# Side-chain replacements in a nanobody directed at EthD

The binder covered a surface of the ethyl tert-butyl ether degradation protein EthD made up of a helical stretch and a neighbouring loop and strand. All structures and binding effects described here were predicted by computation, and none was measured in a laboratory.

Target sequence: MIKVSVLYPNKAGVRFDLSYYCNEHMEIVRECLGAACKGIAVDAAISSDPLQPYCAIGHLFFDSVEVFQQAFAPHAERIMGDLPNFTDSQPLVQISDVLMAP

Starting nanobody sequence: QVQLVESGGALVQPGGSLRLSCAASGFTFSSSTMSWYRQAPGKEREWVAAILAKSGSPSYEDSVKGRFTISRDDARNTVYLQMNSLKPEDTAVYYCARLVIEDGRLELYWGQGTQVTVSS

Modelled complex:
């Protein structure tokens, strides 16, 4: 199992609409990726303190990197094109092996 | 500088065939997922096909399955779209696109497009 993490840097004045991200953006993600996406998790920074490196983090779970790539490629424009509706941040993306989970 | 240059668009009769090419430069082509999109007059741009970097696994939008074939030549930095059994509904500007994660950023790059017209 792998995880695609989308990390939104925390900067002074950054706009990030958590309600839209959780309720609208992630609904687009579910619609597009379907059964290929095994789960979605969203983290919000507990504090607005600038020491928090990210204001929000999205996690998408897949059986493999190839499953992610094949599911995402048809919908890349729609999913990425929705970002301005909730943020002006440019996220970082990391693909990881899930070695341990709750 | 990333460049994607499409070619091969033409006027063809219904039932005809065309092969589109997309010449790529300015990036590591062999590590990129490549796609074709199309935009018909008055419509939103839509995804047509994709081909994965490592496995070379193709995928297709339902309306083109069995008629279109995407392929890649990593030695020539080129992606192709073989279009058979063309229909008037396939009339569109066809765009080559590159989807990649580089330096921790997910990026989507576009070519300028090539016109395909299917008409009697």
């Amino acid at each position: 199992m792998i995880k695609v993490s989308v990390l939104y840097p925390n900067k002074a004045g950054v706009r990030f609409d958590l309600s839209y991200y959780c309720n609208e953006h992630m609904e687009i993600v579910r619609e597009c990726l379907g059964a290929a996406c095994k789960g979605i998790a969203v983290d919000a920074a507990i504090s607005s303190d600038p020491l928090q490196p990210y204001c929000a983090i999205g996690h998408l779970f897949f059986d493999s990197v190839e499953v992610f790539q094949q599911a995402f490629a048809p919908h890349a424009e729609r999913i990425m094109g929705d970002l301005p509706n909730f943020t002006d941040s440019q996220p970082l993306v990391q693909i990881s092996d899930v070695l341990m989970a709750p | 500088q990333v460049q994607l240059v499409e070619s091969g668009g033409a006027l063809v009769q219904p039932g005809g065939s065309l092969r589109l090419s997309c010449a790529a430069s300015g990036f590591t082509f062999s590590s990129s997922t490549m796609s074709w999109y199309r935009q018909a007059p008055g419509k939103e741009r839509e995804w047509v096909a994709a081909i994965l970097a490592k496995s070379g696994s193709p995928s297709y939008e339902d309306s083109v399955k069995g008629r279109f074939t995407i392929s890649r030549d990593d030695a020539r930095n080129t992606v192709y779209l073989q279009m058979n059994s063309l229909k008037p509904e396939d009339t569109a500007v066809y765009y080559c696109a590159r989807l990649v994660i580089e330096d921790g950023r997910l990026e989507l790059y576009w070519g300028q497009g090539t016109q395909v017209t299917v008409s009697s």

Residues were numbered sequentially along each chain, without an antibody numbering scheme. The target's helical stretch ran from Glu66 to Met80, and its loop and strand from Gln90 to Ile95. Of the binder's complementarity-determining regions (CDRs), CDR2 met target Glu66, Gln69 and Gln70, while CDR3 spanned target Phe72, Ala76, Met80 and the strand. The binder's framework touched target Pro74 and Glu77.

Each design was made from, and compared with, the best one so far, called the working design.

## Pro58Thr

It would seem that Pro58Thr left predicted affinity about where it was. Proline and threonine at this CDR2 position both only grazed target Gln70, and the replacement was not kept.

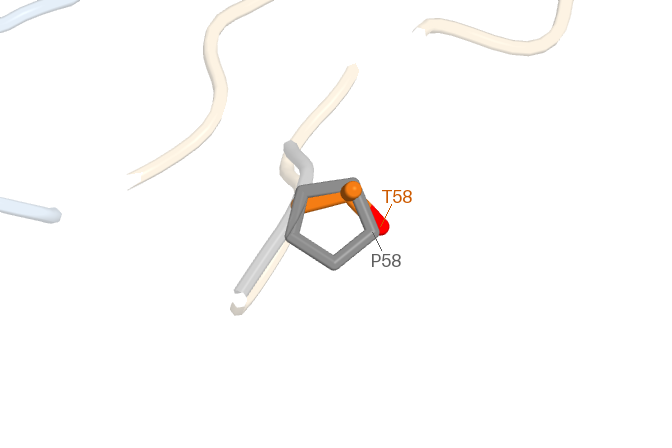
Pro58Thr, with the old side chain gray and the new one orange; target residues, blue in close-ups, were too distant to be drawn. Here and below, any dashes link polar atoms that lie close in one sampled model; the text goes by what most predictions agree on, which may be fewer bonds.

## Leu52Tyr, Arg105Lys and Glu107Ser

Once the binder acquired Leu52Tyr, Arg105Lys and Glu107Ser, the complex was predicted to be less stable. Leu52 in CDR2 had rested against target Glu66, Gln69 and Gln70, whereas tyrosine kept only Glu66. The two CDR3 positions lost their contacts with target Leu92 and Met80. The binder also shifted, and its Arg45 lost a salt bridge to target Glu77. No single replacement could be blamed, and all were dropped.

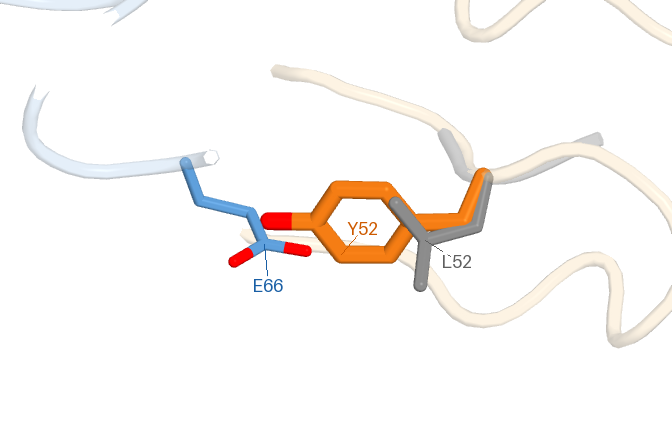
Leu52Tyr beside target Glu66, with the old binder laid onto the new pose.

## Leu106Phe

With Leu106Phe, computed affinity stayed roughly level. This CDR3 leucine lay against target Phe72 and Met80, and the larger ring also reached Phe68 and Val93. The wider nonpolar contact brought no evident benefit, so leucine remained.

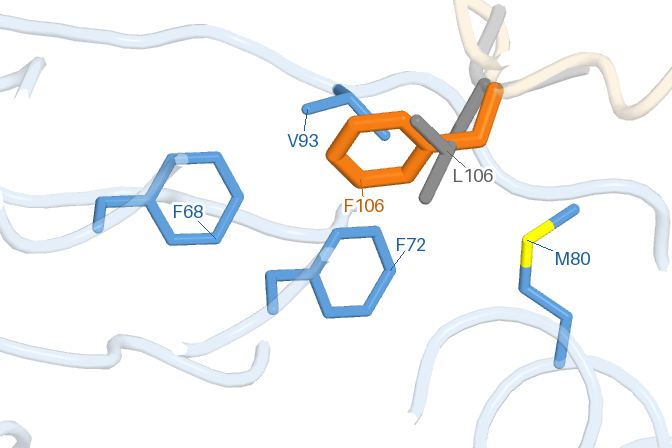
Leu106Phe among target Phe68, Phe72, Met80 and Val93.

## Leu99Asp

Leu99Asp appeared to leave predicted affinity far lower and was discarded. The CDR3 leucine had packed against target Phe72 and Ala76, which aspartate scarcely reached. Losing hydrophobic contact and placing a charge by a nonpolar patch were probably both costly.

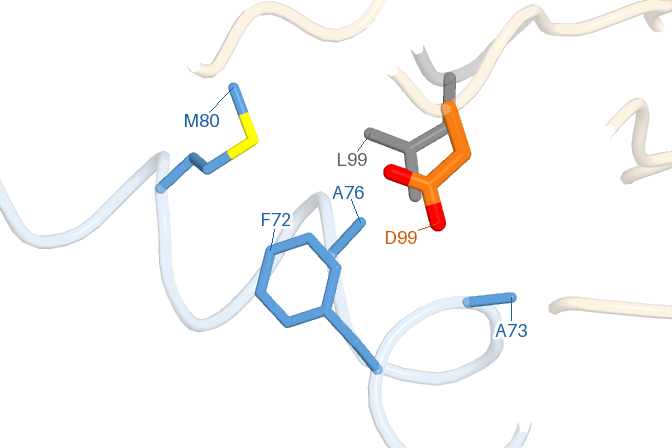
Leu99Asp facing target Phe72, Ala73, Ala76 and Met80.

## Arg105Tyr

When the binder took on Arg105Tyr, the modelled complex was about as stable as before. The CDR3 arginine had leaned on target Leu92, and tyrosine extended that contact to Gln90 and Pro91 without a clear gain. Arginine was retained.

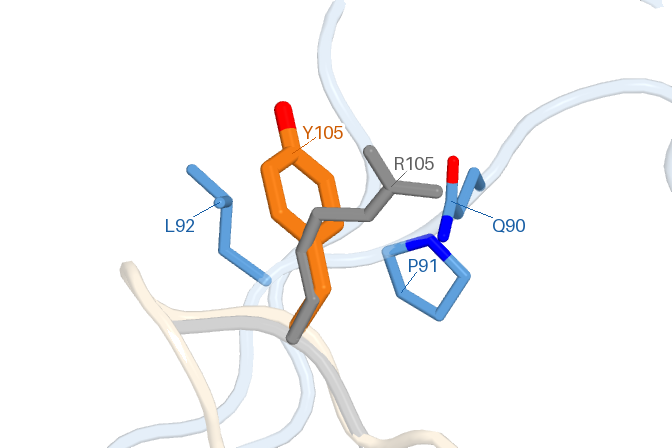
Arg105Tyr alongside target Gln90, Pro91 and Leu92.

## Ser31Arg

With Ser31Arg, expected affinity hardly moved. Neither side chain at this CDR1 position made lasting contact with the target, and serine stayed.

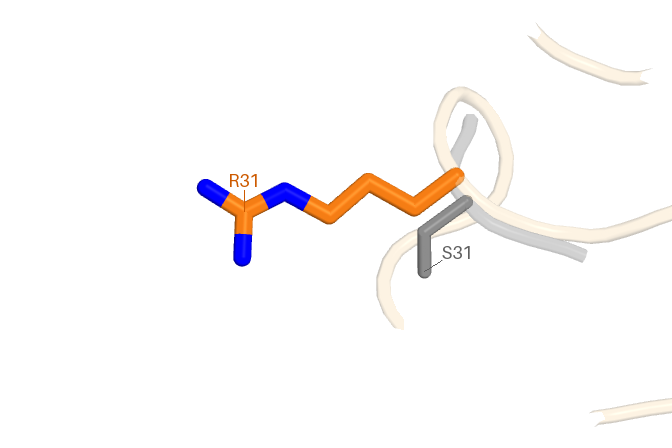
Ser31Arg, with no target residue near enough to be drawn.

## Ser57Lys

Ser57Lys seemed to leave computed affinity much the same and was not adopted. This CDR2 position exchanged a hydrogen bond to target Glu66 for packing against Gln70. Despite its positive charge, lysine formed no salt bridge with the glutamate.

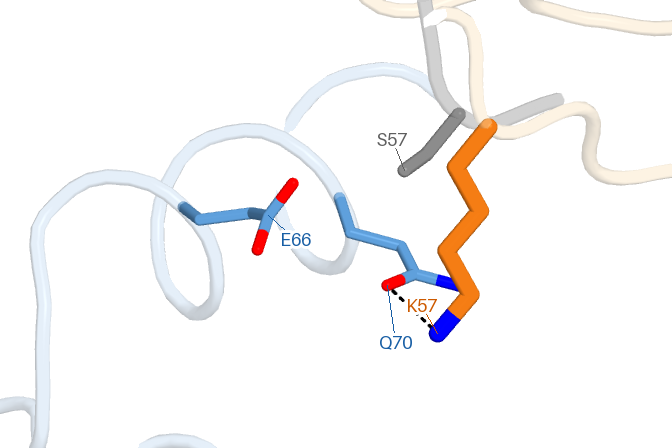
Ser57Lys near target Glu66 and Gln70.

## Leu52Ser, Leu99Ile and Ile101Met

A binder carrying Leu52Ser, Leu99Ile and Ile101Met was predicted to form a far less stable complex. The original leucines had contacted the target's helical stretch, and the isoleucine its strand. The new design could not be placed reliably on the target, so its contacts could not explain the loss. It was set aside.

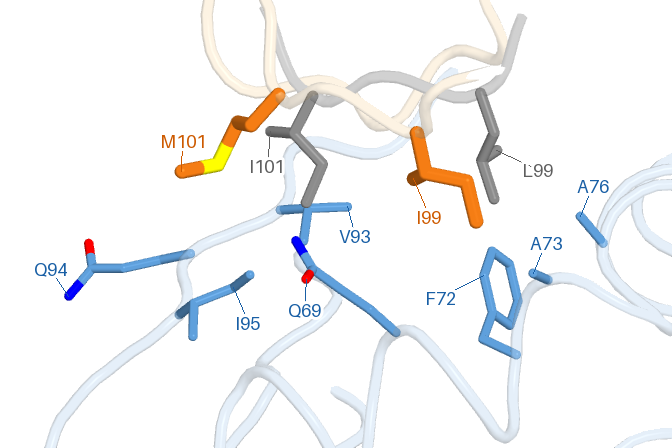
Leu99Ile and Ile101Met with target residues including Phe72, Ala76, Val93 and Ile95.

## Leu106Tyr

With Leu106Tyr, predicted affinity stayed about where it was. Tyrosine preserved the contacts with target Phe72 and Met80, added Leu83, Pro91 and Val93, and made a backbone hydrogen bond with target Gln90. As with phenylalanine, the site seemed to accept a ring without rewarding it, and leucine was kept.

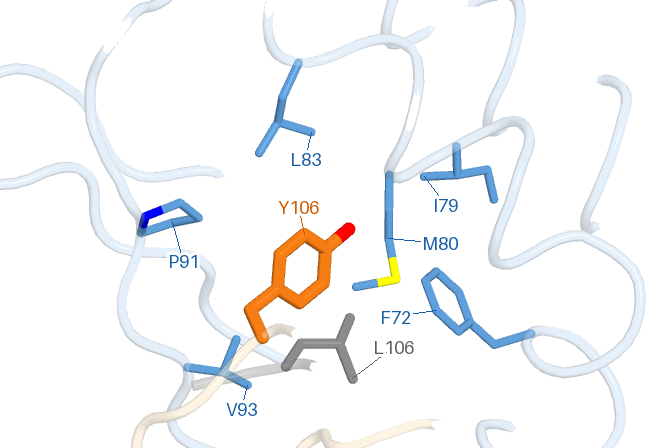
Leu106Tyr among target Phe72, Ile79, Met80, Leu83, Pro91 and Val93.

## Leu52Ser

It would seem that Leu52Ser alone left modelled affinity far lower. Serine only brushed target Glu66 and Gln70, where leucine had packed against both and against Gln69. Binder Ser57 also lost its hydrogen bond to target Glu66, and binder Arg45 and Trp110 lost their hold on target Glu77. Leucine, which was retained, may have seated the whole binder by resting on the aliphatic parts of its polar neighbours on the target.

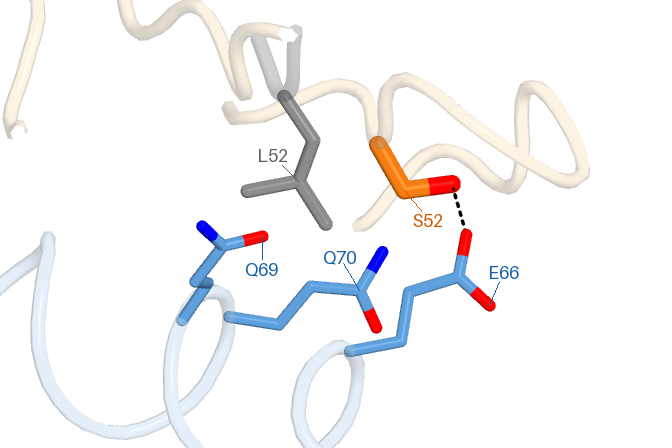
Leu52Ser opposite target Glu66, Gln69 and Gln70.

## Ile101Leu

Once the binder acquired Ile101Leu, the predicted complex was more stable. The CDR3 isoleucine had packed against target Ile95, whereas leucine engaged both Val93 and Ile95. Moving the side-chain branch outward probably improved the fit to this nonpolar strand. This became the working design.

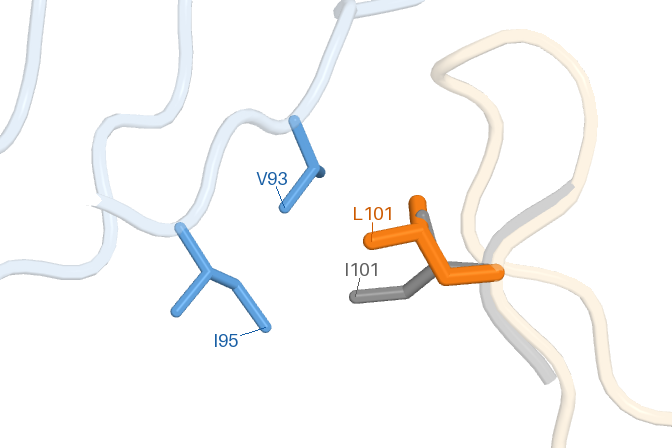
Ile101Leu against target Val93 and Ile95.

## Asp103Gly

With Asp103Gly, computed affinity was essentially unchanged. This CDR3 position only skimmed target Leu92 with or without a side chain, and aspartate remained.

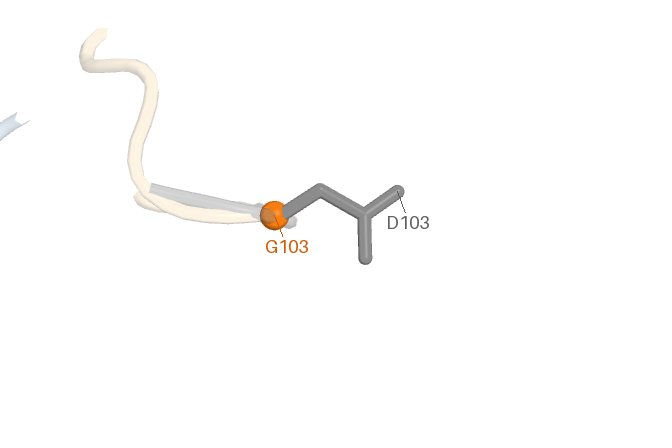
Asp103Gly, with no target residue close enough to be shown.

## Glu107Phe

Glu107Phe appeared to leave predicted affinity level and was not carried forward. Both side chains made only marginal contact with target Met80. Elsewhere in CDR3, Arg105 and Leu106 gained contacts with target Leu92 and Val93, while binder Leu101 lost target Ile95, changes that may have cancelled out.

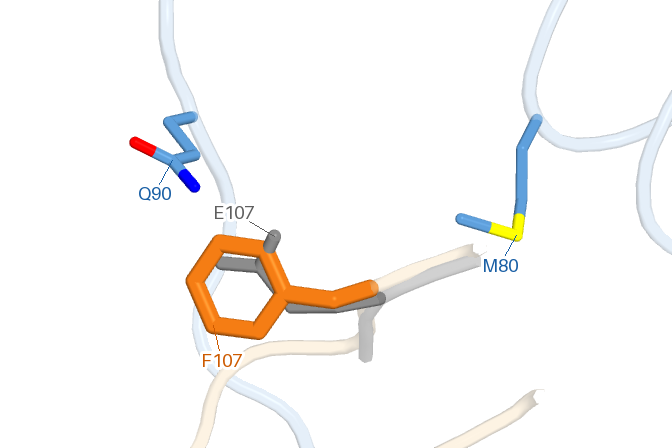
Glu107Phe near target Met80 and Gln90.

## Ala53Pro

When the binder took on Ala53Pro, the complex was computed to be more stable, and the replacement joined the working design. Alanine had made no lasting target contact, and proline only grazed target Gln69, while binder Arg105 settled against target Leu92. These contacts explained little, but proline may have stiffened CDR2 next to binder Leu52.

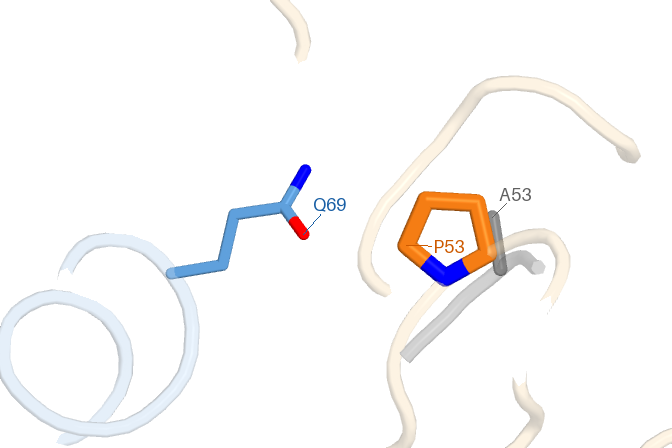
Ala53Pro near target Gln69.

## Pro58Thr in the Pro53 and Leu101 background

With Pro58Thr in this background, expected affinity again stayed about the same. A glancing contact with target Gln70 became a backbone hydrogen bond without evident benefit, and the working design was unchanged.

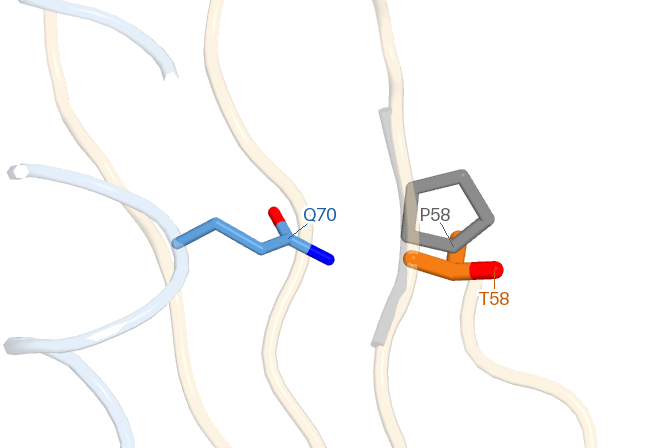
Pro58Thr beside target Gln70.

## Ser57Ala

Ser57Ala seemed to leave modelled affinity much as it was. In this working design, serine only brushed target Glu66 and Gln70, as did alanine. The hydroxyl appeared dispensable, although serine was kept.

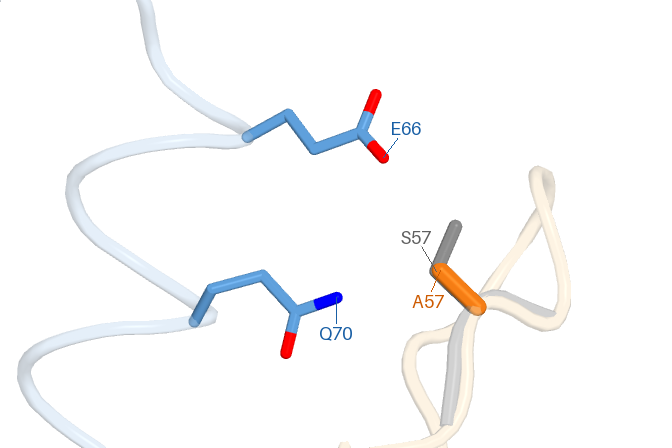
Ser57Ala near target Glu66 and Gln70.

## Leu52Pro, Pro58Ala and Leu99Phe

A binder carrying Leu52Pro, Pro58Ala and Leu99Phe was predicted to form a far less stable complex and was discarded. No dependable binding geometry emerged. Disturbing the two leucines that packed against the target's helical stretch was a plausible cause, but the individual effects could not be separated.

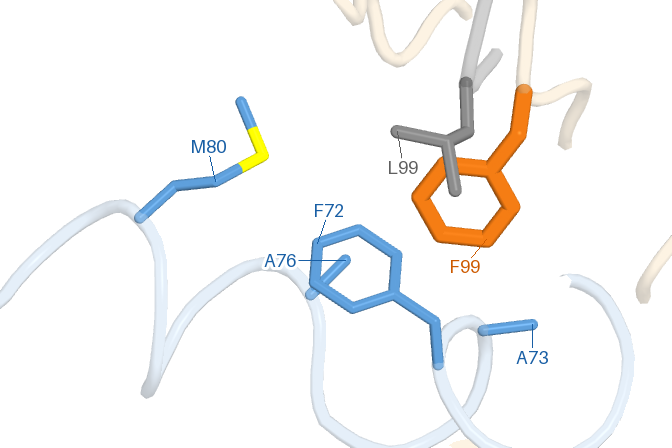
Leu99Phe with target Phe72, Ala73, Ala76 and Met80.

## Thr33Ile, Pro58Thr and Arg105Ile

With Thr33Ile, Pro58Thr and Arg105Ile, predicted affinity rose, and all three entered the working design. In CDR1, Thr33 had hardly reached target Ala73, whereas isoleucine packed against target Gln69. Binder position 58 still only grazed target Gln70. Binder position 105 gave up hydrogen bonds to the backbone of target Gln90 and Pro91, along with its contact with Leu92, and packed against Gln90 instead. Binder Ser55 lost a hydrogen bond to target Glu66. Because Pro58Thr alone had been neutral, one or both isoleucines probably contributed, but neither was tested alone.

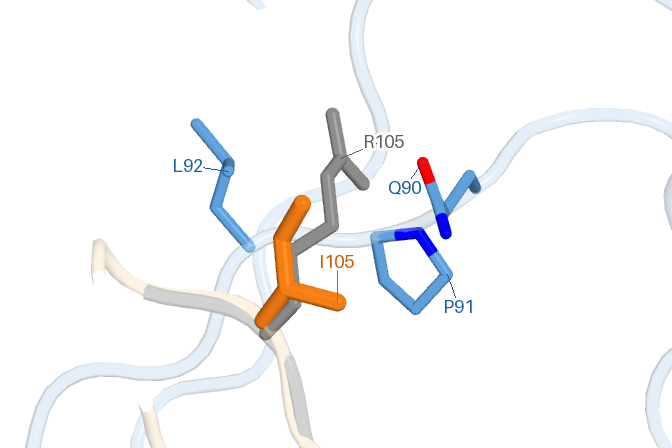
Arg105Ile alongside target Gln90, Pro91 and Leu92.

## Ser55Ile, Leu101Phe and Asp103Asn

It would seem that Ser55Ile, Leu101Phe and Asp103Asn together left computed affinity far lower, and they were not kept. Phenylalanine contacted target Val93 and Ile95 as leucine had, while binder positions 55 and 103 lost faint contacts with target Glu66 and Leu92. Binder Ser59 also lost its hydrogen bond to target Gln70, and binder Ile105 its packing against target Gln90. The ring may have been too bulky for the strand, but its effect was not isolated.

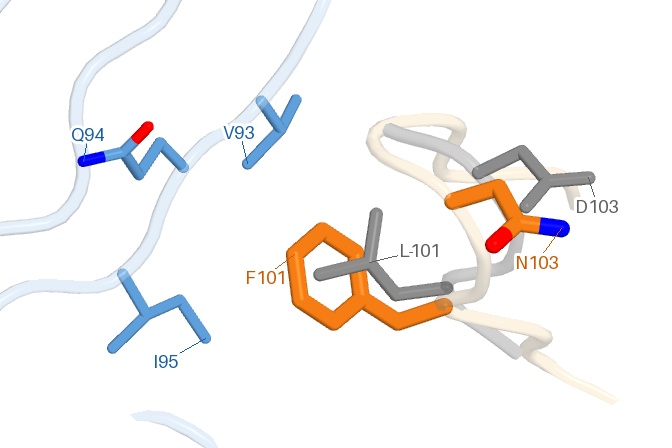
Leu101Phe and Asp103Asn by target Val93, Gln94 and Ile95.

## The final design

The best design combined Thr33Ile, Ala53Pro, Pro58Thr, Ile101Leu and Arg105Ile. It was predicted to bind far better than the starting nanobody, with a confidently modelled interface.

Final sequence: QVQLVESGGALVQPGGSLRLSCAASGFTFSSSIMSWYRQAPGKEREWVAAILPKSGSTSYEDSVKGRFTISRDDARNTVYLQMNSLKPEDTAVYYCARLVLEDGILELYWGQGTQVTVSS

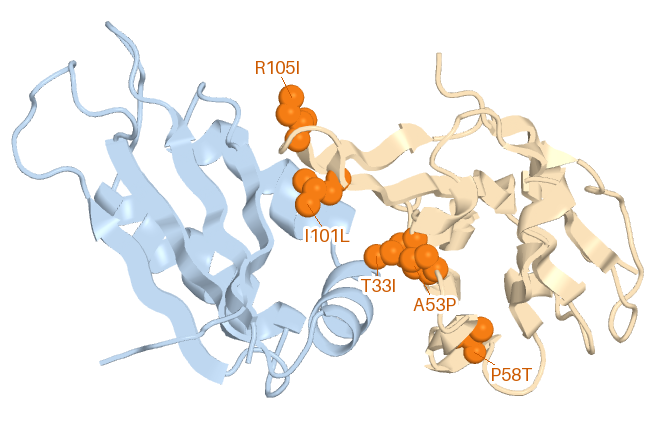
The final complex, with the target pale blue, the binder pale orange and the side chains that differ from the start as orange spheres.

## What the predictions favored

The predictions favored medium-sized aliphatic side chains at the core of the interface. Binder Leu52 lay against target Glu66, Gln69 and Gln70, binder Leu99 against target Phe72, Ala76 and Met80, and binder Leu101 against target Val93 and Ile95. Proline was preferred at binder position 53, and isoleucines at 33 and 105 were favored as part of a combination. Binder position 106, facing target Phe72 and Met80, accepted leucine or an aromatic ring.

Several supporting contacts came from residues that were never varied. Binder Arg45, Leu108 and Trp110 engaged target Glu77, binder Trp47 covered target Pro74, and the backbone of binder Gly104 hydrogen-bonded to that of target Val93.

The predictions argued most clearly against a small polar residue at binder position 52 and an acidic one at 99. Aromatic rings at 52, 99 or 101 appeared only in combinations that fared worse, so they warranted caution. Single replacements at binder positions 31, 57, 58, 103 and 107 made little difference, and added contact alone did not ensure higher predicted affinity.